The site posed a mixed chemical problem: a short helical stretch presented a tyrosine ring and a valine among acidic and basic side chains, with polar loops alongside. A binder had to cover the nonpolar surface while accommodating charges of both signs. The target was a DUF6950 domain-containing protein from unclassified Caudoviricetes, and the binder was a 69-residue minibinder. All structures and binding outcomes were computed, and none was checked by experiment.

Target sequence: MNMNDALTWINLNRDREFEWGDCDCCTFTCDFVKAVAGVDPAENHRGHYTTEYGSKRALVKYGTIEESFDRHFSRVEPAMAMRGDVVMYRSPQGDTLGVKWSGGVLTIADSGVTLVDVSLTDMLTVWSINK

Starting binder sequence: MSEKIKKLKEKLKEILKSKGYSEEEIQAGVDFMDKTLKESKENEDELTEAELSELLGYVLDVVKRKRNQ

Structure prediction before any mutation:
């Protein structure tokens, strides 16, 4: 992974607003993955929903996002997560996707792009998008 | 309204009643299910059983979230 490309993408995207199907935790995170790794794990889901229920329906219809990530990337132990790795973590609003970064997990919520402090026990799955 | 959605609404009402929700809260849940289907522009007859089950779970979760606000 080119860290300059990752940082450039993050700086260009830090002011984005939440919108189901365009910029939610899944599509935001997969936009990052597309920018730094050249693959889109959300390829089959993108464009198929515009609401919260629509996002859940898309997972039933097209498969889980975890299955899509597994096709492209290897899982790593949460304790071994590095900057640029993708994290699925447990939150009060449900399982959430984001990018491990300096100071936490970068994701998007109703309040906009944010860094979330995620405990090791709440890191459900980590993928290494470098290899 | 499709027969699948009629049955799903009856199941929603039964679950909410068993959990002690008021008639007003139950009706709000039913109305939210209709709103969700309308906003998604879904053809009710084209929903699979898995998609219907997901809809029920989603509405139950939203009703629970609103009560816990």
């Amino acid at each position: 992974m080119n860290m300059n490309d990752a940082l450039t993408w993050i700086n260009l995207n830090r002011d984005r607003e939440f919108e189901w199907g365009d910029c939610d935790c899944c599509t935001f995170t997969c936009d990052f993955v597309k920018a730094v790794a050249g693959v889109d794990p959300a390829e089959n889901h993108r464009g198929h929903y515009t609401t919260e229920y629509g996002s859940k329906r898309a997972l039933v219809k097209y498969g889980t996002i975890e299955e899509s990530f597994d096709r492209h990337f290897s899982r790593v132990e949460p304790a071994m997560a590095m900057r640029g790795d993708v994290v699925m973590y447990r939150s009060p609003q449900g399982d959430t996707l984001g990018v491990k970064w300096s100071g936490g997990v970068l994701t998007i919520a109703d309040s906009g792009v944010t860094l979330v402090d995620v405990s090791l026990t709440d890191m459900l799955t980590v993928w290494s998008i470098n290899k | 309204m499709s027969e699948k959605i009629k049955k799903l609404k009856e199941k929603l009402k039964e679950i909410l009643k068993s959990k002690g929700y008021s008639e007003e809260e139950i009706q709000a849940g039913v109305d939210f299910m209709d709103k969700t289907l309308k906003e998604s522009k879904e053809n009710e007859d084209e929903l699979t059983e898995a998609e219907l089950s997901e809809l029920l779970g989603y509405v139950l979760d939203v009703v629970k979230r609103k009560r816990n606000q």

In the starting model, binder Thr36 in helix 2 and Glu54, Leu55 and Tyr58 in helix 3 surrounded target Tyr53. Binder Glu42 and Glu51 formed salt bridges with target Arg57, while binder Tyr58 and Arg65 engaged target Glu52. All mutations were in the binder, and each mutant was compared with the parent sequence, meaning the best design at that point.

The single mutation Glu51Ala, in helix 3, was predicted to weaken binding greatly. The glutamate had lain against target Arg57 and Val60, pairing with the arginine's charge, and its backbone had hydrogen-bonded to target Tyr53. The mutant could not be placed reliably on the target. Alanine keeps the backbone but removes the charge and most of the side chain, so this parent probably depended on one or both.

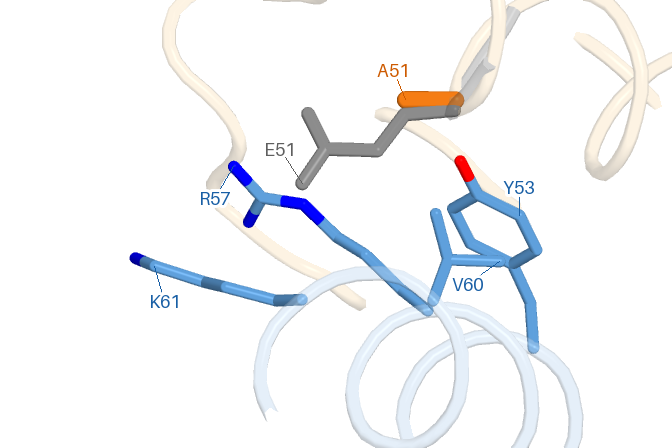
Glu51Ala laid onto the parent pose near target Tyr53, Arg57 and Val60, with the old side chain in gray, the new one in orange and target residues in blue. Dashes in these pictures mark polar contacts in a single prediction; the text goes by what most predictions agree on, which may be fewer bonds.

Glu39Ser, Leu47Phe and Glu54Arg together were expected to reduce affinity sharply. Binder Glu39 in helix 2 had only grazed target Thr51, loop residue Leu47 had rested on target Arg57, and Glu54 had touched target Tyr53, Lys56 and Val60. No dependable binding mode emerged. An arginine near target Lys56 and Arg57 could have been repelled, although its effect was not separated from the others.

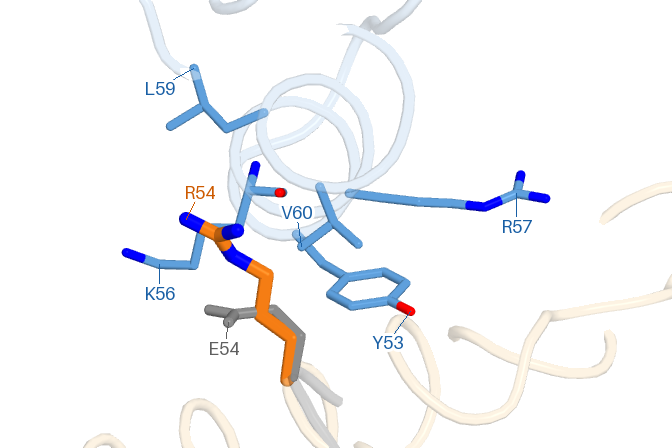
Glu54Arg superimposed on the parent pose, with target Tyr53, Lys56, Arg57 and Val60.

The mutant carrying Thr36Val, Glu49Asp and Arg65Lys was far less likely to bind, by the model. Binder Thr36 had contacted target Tyr53, and Arg65 in helix 3 had paired with target Glu52, whereas Glu49 had no lasting partner. Although each mutation was conservative, the complex became uncertain. The shorter reach of lysine or the loss of the threonine hydroxyl may have mattered, but the contacts did not settle this.

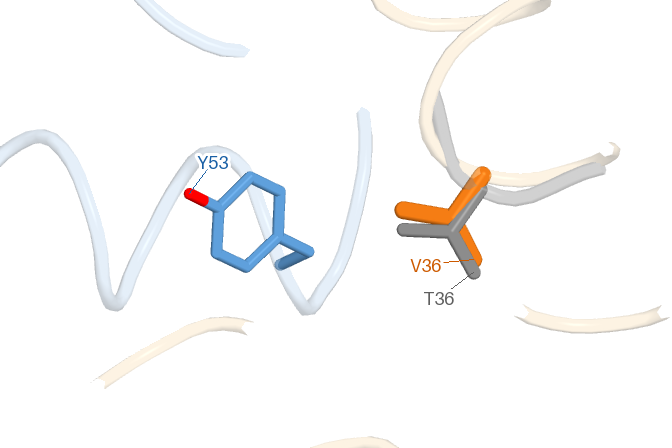
Thr36Val laid onto the parent pose beside target Tyr53.

Combining Glu54Gln, Leu55Ala and Tyr58Gln in helix 3 gave a mutant predicted to bind much more weakly. All three original residues had touched target Tyr53, and binder Tyr58 had also hydrogen-bonded to target Glu52 and leaned on Lys56. The mutant had no well-defined position. Removing both a leucine and an aromatic ring plausibly left too little nonpolar surface around the target tyrosine.

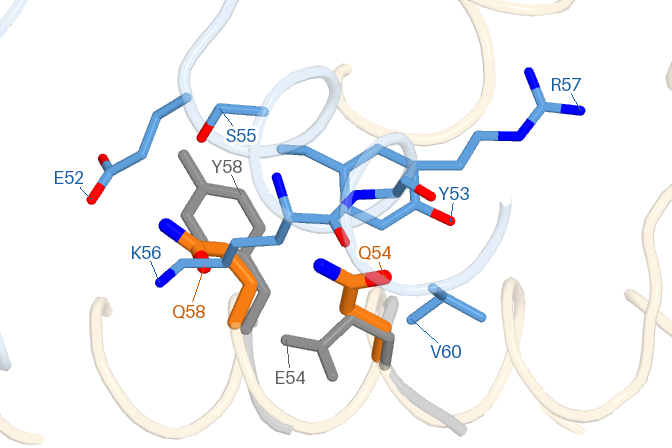
Tyr58Gln and Glu54Gln on the parent pose, with target Glu52, Tyr53, Lys56 and Val60.

Glu39Asn, Glu42Phe and Glu51Arg were jointly predicted to be very harmful. Beyond altering the marginal contact with target Thr51, they removed the acids in the binder's loop and helix 3 that had paired with target Arg57, and put a positive charge in place of one. Lost charge complementarity was a likely reason why no credible complex was obtained.

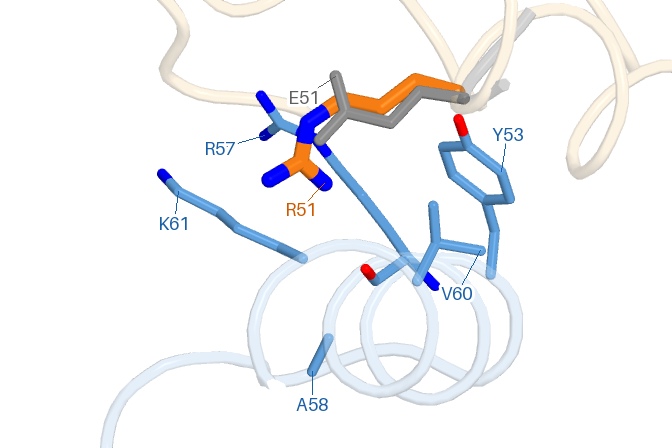
Glu51Arg superimposed on the parent pose near target Tyr53, Arg57, Val60 and Lys61.

Leu37Ile, Ser40Asn and Glu54Val together were predicted to strengthen binding. Binder position 37, in helix 2, had no persistent target contact before or after. In the loop, Ser40 had only brushed target Tyr53, whereas Asn40 lay against it and hydrogen-bonded to target Thr51. Binder Val54 kept the contacts with target Lys56 and Val60 but not Tyr53, offering a compact nonpolar group suited to the valine and the lysine's hydrocarbon stem.

Elsewhere, binder Glu42 gained packing and a hydrogen bond with target Tyr53. Binder Leu47 left target Arg57, and binder Glu51 lost both its salt bridge and its backbone hydrogen bond. The benefit could not be assigned to one mutation, and all three passed into the new parent sequence.

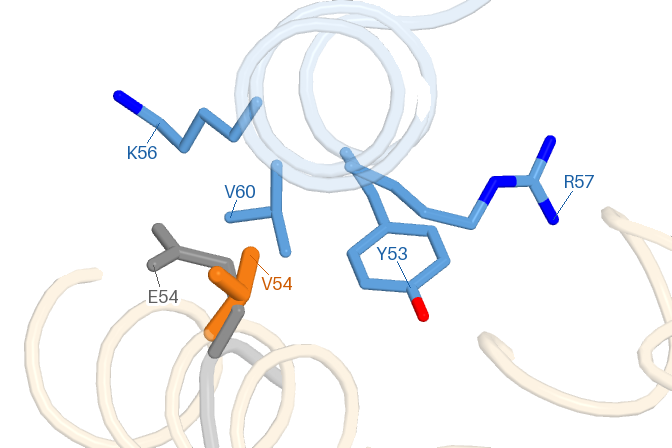
Glu54Val with target Tyr53, Lys56, Arg57 and Val60.

With Glu42Tyr, Val54Met and Tyr58Val, the mutant was expected to have much lower affinity, and its placement was unreliable. Binder Glu42 had bridged target Tyr53 and Arg57, and tyrosine could not reproduce its charge. Methionine lengthened the side chain facing target Lys56 and Val60, while valine removed the ring spanning target Glu52, Tyr53 and Lys56. Any of these could have contributed.

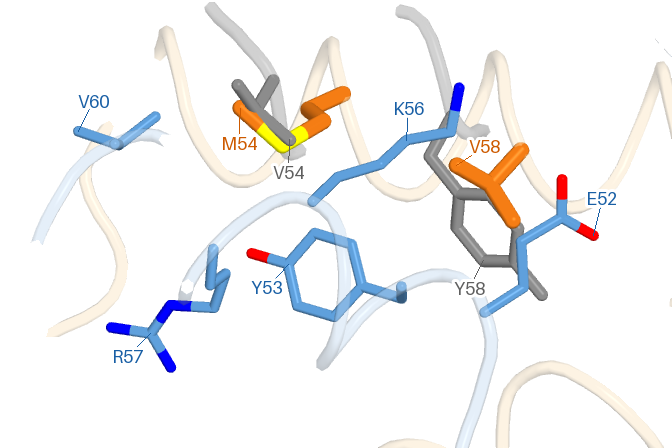
Val54Met and Tyr58Val near target Glu52, Tyr53, Lys56 and Val60.

Leu47Glu, in the loop, was predicted to weaken binding. Neither side chain held a steady target contact, so the effect appeared indirect. Binder Asp45 and Glu51 gained salt bridges with target Arg57, and binder Val54 also reached that arginine. However, binder Asn40 lost its hydrogen bond to target Thr51, and binder Glu42 let go of target Tyr53. The added salt bridges apparently did not compensate, and the leucine was retained.

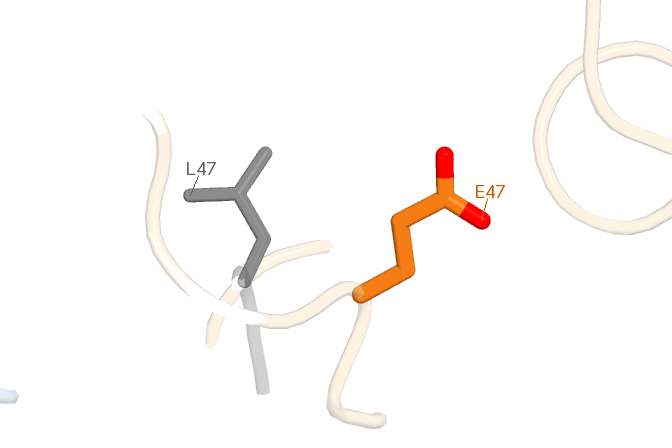
Leu47Glu, with no target residue close enough to be drawn.

The combination of Asn40Val, Val54Leu and Leu55Phe made binding far less likely, by the model, and yielded no trustworthy pose. Valine could not supply the side-chain hydrogen bond from binder Asn40 to target Thr51. The other mutations enlarged residues already touching the target, at Lys56 and Val60 for binder position 54 and at Tyr53 for position 55, so crowding was also possible.

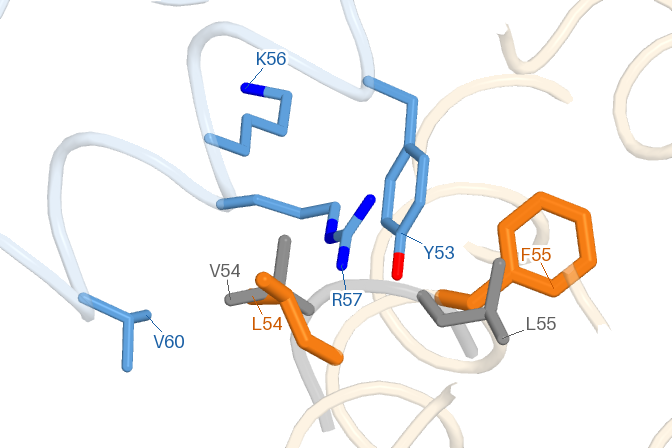
Val54Leu and Leu55Phe with target Tyr53, Lys56, Arg57 and Val60.

Tyr58Val alone was expected to reduce affinity severely. The binder tyrosine had covered parts of target Glu52, Tyr53 and Lys56, and without it the model found no consistent arrangement. A short, branched side chain presumably could not span that surface. This mutation was thus sufficient for a large predicted loss, even without the two that had accompanied it earlier.

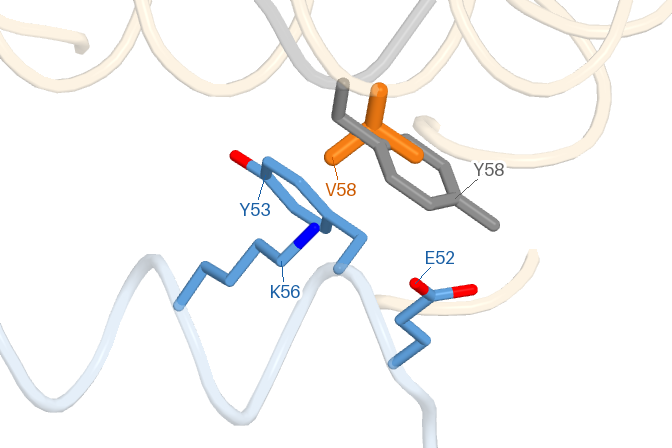
Tyr58Val beside target Glu52, Tyr53 and Lys56.

The Val54Trp mutant was predicted to bind far more weakly. Valine had fitted against target Lys56 and Val60, but the tryptophan variant had no reliable position on the target. The indole was probably too bulky for this space. The methionine and leucine mutants were consistent with a size limit, although they carried other mutations.

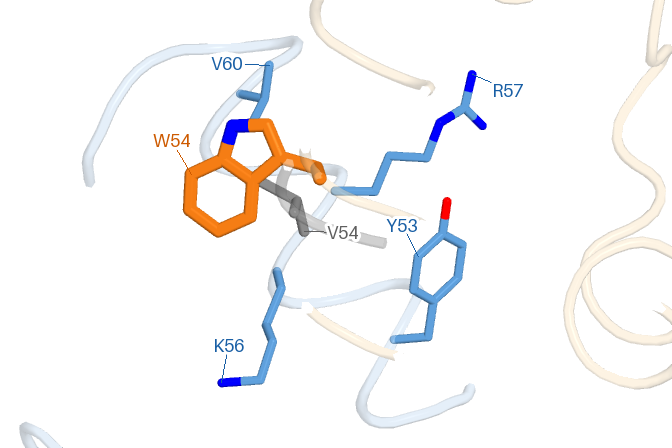
Val54Trp with target Tyr53, Lys56, Arg57 and Val60.

Asn40Gln, Glu42Arg and Arg65Tyr in combination were predicted to be highly harmful, leaving the complex poorly defined. Glutamine lengthened the amide that had reached target Thr51. Arginine reversed the charge facing target Arg57, and tyrosine removed the charge facing target Glu52. Disrupting oppositely charged pairs on both sides of the site offered a reasonable, though unisolated, explanation.

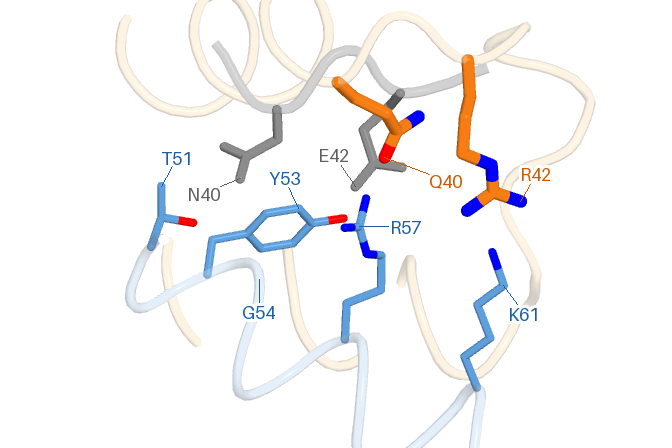
Asn40Gln and Glu42Arg laid onto the parent pose near target Thr51, Tyr53 and Arg57.

Asn43Asp, Ala50Glu and Glu51Ala together gave a mutant predicted to bind more tightly. Loop position 43 had no stable target contact in either form. In helix 3, Glu50 settled against target Val60, which Ala50 had only skimmed, and Ala51 rested on target Arg57. Binder Val54 added contacts with target Tyr53 and Arg57, and binder Tyr58 regained a hydrogen bond to target Glu52. Packing was lost between binder Glu42 and target Arg57, and between binder Tyr58 and target Lys56.

Glu51Ala had been predicted to be very harmful in the starting design. In this parent, however, Glu51 had already lost its salt bridge and made only glancing contacts, so its removal probably cost less, and the new acids nearby may have compensated. This mutant became the parent sequence.

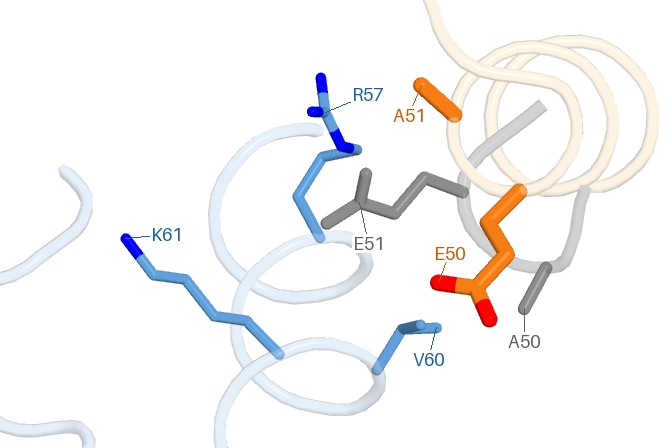
Glu51Ala and Ala50Glu near target Arg57, Val60 and Lys61.

The loop mutation Glu44Phe was expected to enhance affinity. The glutamate had made no regular target contact, whereas the phenylalanine packed against target Tyr53, a natural partner for an aromatic ring. Binder Asp43 now also touched that tyrosine, and both Asp43 and Glu50 formed salt bridges with target Arg57. Binder Glu42 gave up its interactions with both target residues. The gain belonged to this one mutation, but probably reflected the rearrangement as well as the new ring. Phe44 was carried into the parent sequence.

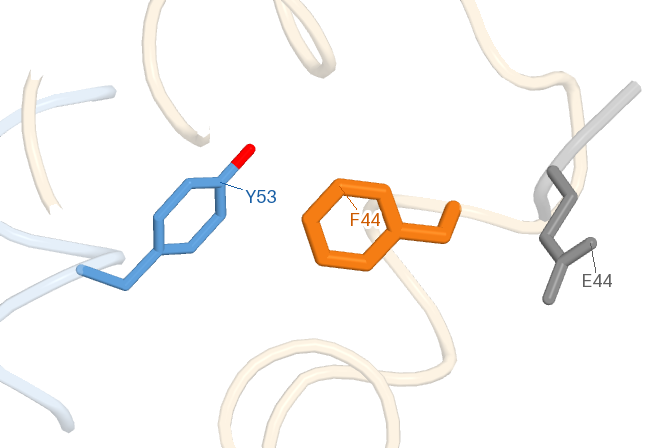
Glu44Phe beside target Tyr53.

Thr48Asp, Ala51Glu and Arg65Lys were together predicted to weaken binding markedly. In the loop, Asp48 lost the faint contact of Thr48 with target Arg57. Binder Glu51 formed a salt bridge with that arginine, but the backbone hydrogen bond that Ala51 had made to target Tyr53 disappeared, as did the salt bridge from binder Glu50.

In the parent, binder Arg65 had paired with target Glu52, packed against target Pro92 and Gln93, and hydrogen-bonded to the Gln93 backbone. Lysine kept only the Gln93 interactions, suggesting that the broader guanidinium group was better at linking the target's helix and loop. Binder Asp43 and Val54 gained packing on target Arg57 and Val60, respectively, while binder Asn40 and Asp43 lost packing on target Thr51 and Tyr53. No single change was shown to be responsible.

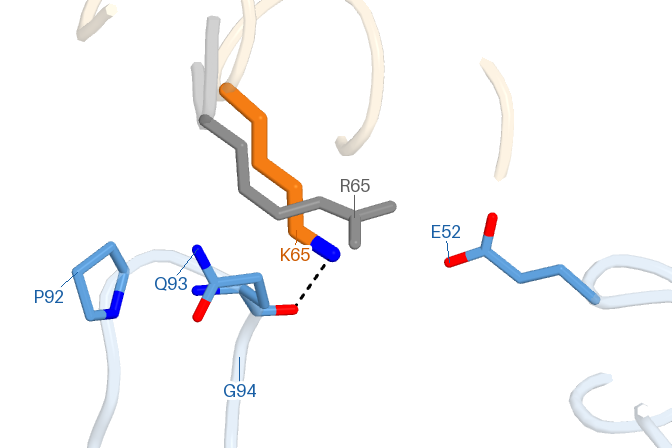
Arg65Lys with target Glu52, Pro92, Gln93 and Gly94.

A mutant bearing Asn40Phe, Leu55Phe and Arg65Gln was much less likely to bind, by the model, and could not be positioned with confidence. Phenylalanine removed the binder amide that had bonded to target Thr51, and both new rings added bulk near target Tyr53. Neutral glutamine could not form a salt bridge with target Glu52. Lost polar interactions and crowding were both plausible causes.

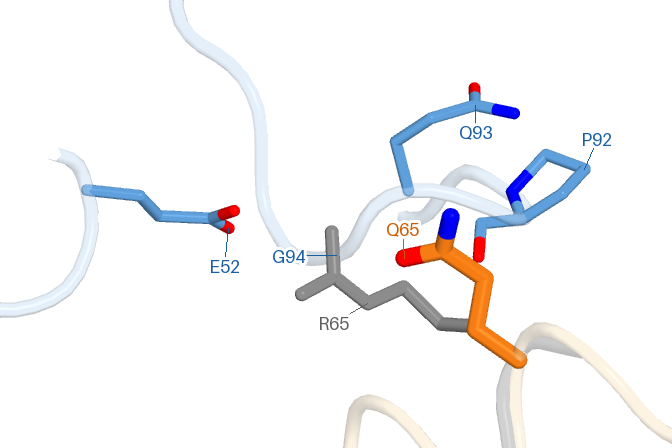
Arg65Gln superimposed on the parent pose near target Glu52, Pro92 and Gln93.

The best design overall was the Glu44Phe mutant, which also carried Leu37Ile, Ser40Asn, Asn43Asp, Ala50Glu, Glu51Ala and Glu54Val. It was predicted to bind far more tightly than the starting design, with a confidently modelled interface.

Final binder sequence: MSEKIKKLKEKLKEILKSKGYSEEEIQAGVDFMDKTIKENKEDFDELTEEALSVLLGYVLDVVKRKRNQ

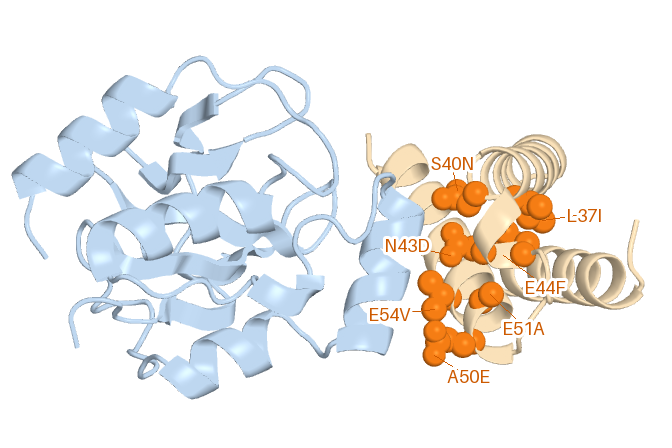
The whole final complex, with the target in pale blue, the binder in pale orange and side chains that differ from the start as orange spheres.

The predictions favored a binder that enclosed target Tyr53, here with Thr36, Asn40, Asp43, Phe44, Val54, Leu55 and Tyr58. Single mutations supported aromatic rings at binder positions 44 and 58, and compact valine over tryptophan at 54. The polar preferences rested on contacts and combined mutations: asparagine at binder position 40 for target Thr51, acids at 43 and 50 for target Arg57, and arginine at 65 for target Glu52 and the Pro92–Gln93 loop. Alanine suited binder position 51 only in the remodelled interface, where its backbone bonded to target Tyr53.

The predictions disfavored shrinking binder Tyr58, placing a bulky group at 54 and replacing Leu47 with an acid. Less directly, they argued against positive charges facing target Arg57 and against replacing binder Asn40, Leu55 or Arg65. Extra salt bridges to target Arg57 were not expected to help when they came at the expense of contacts around target Thr51 and Tyr53.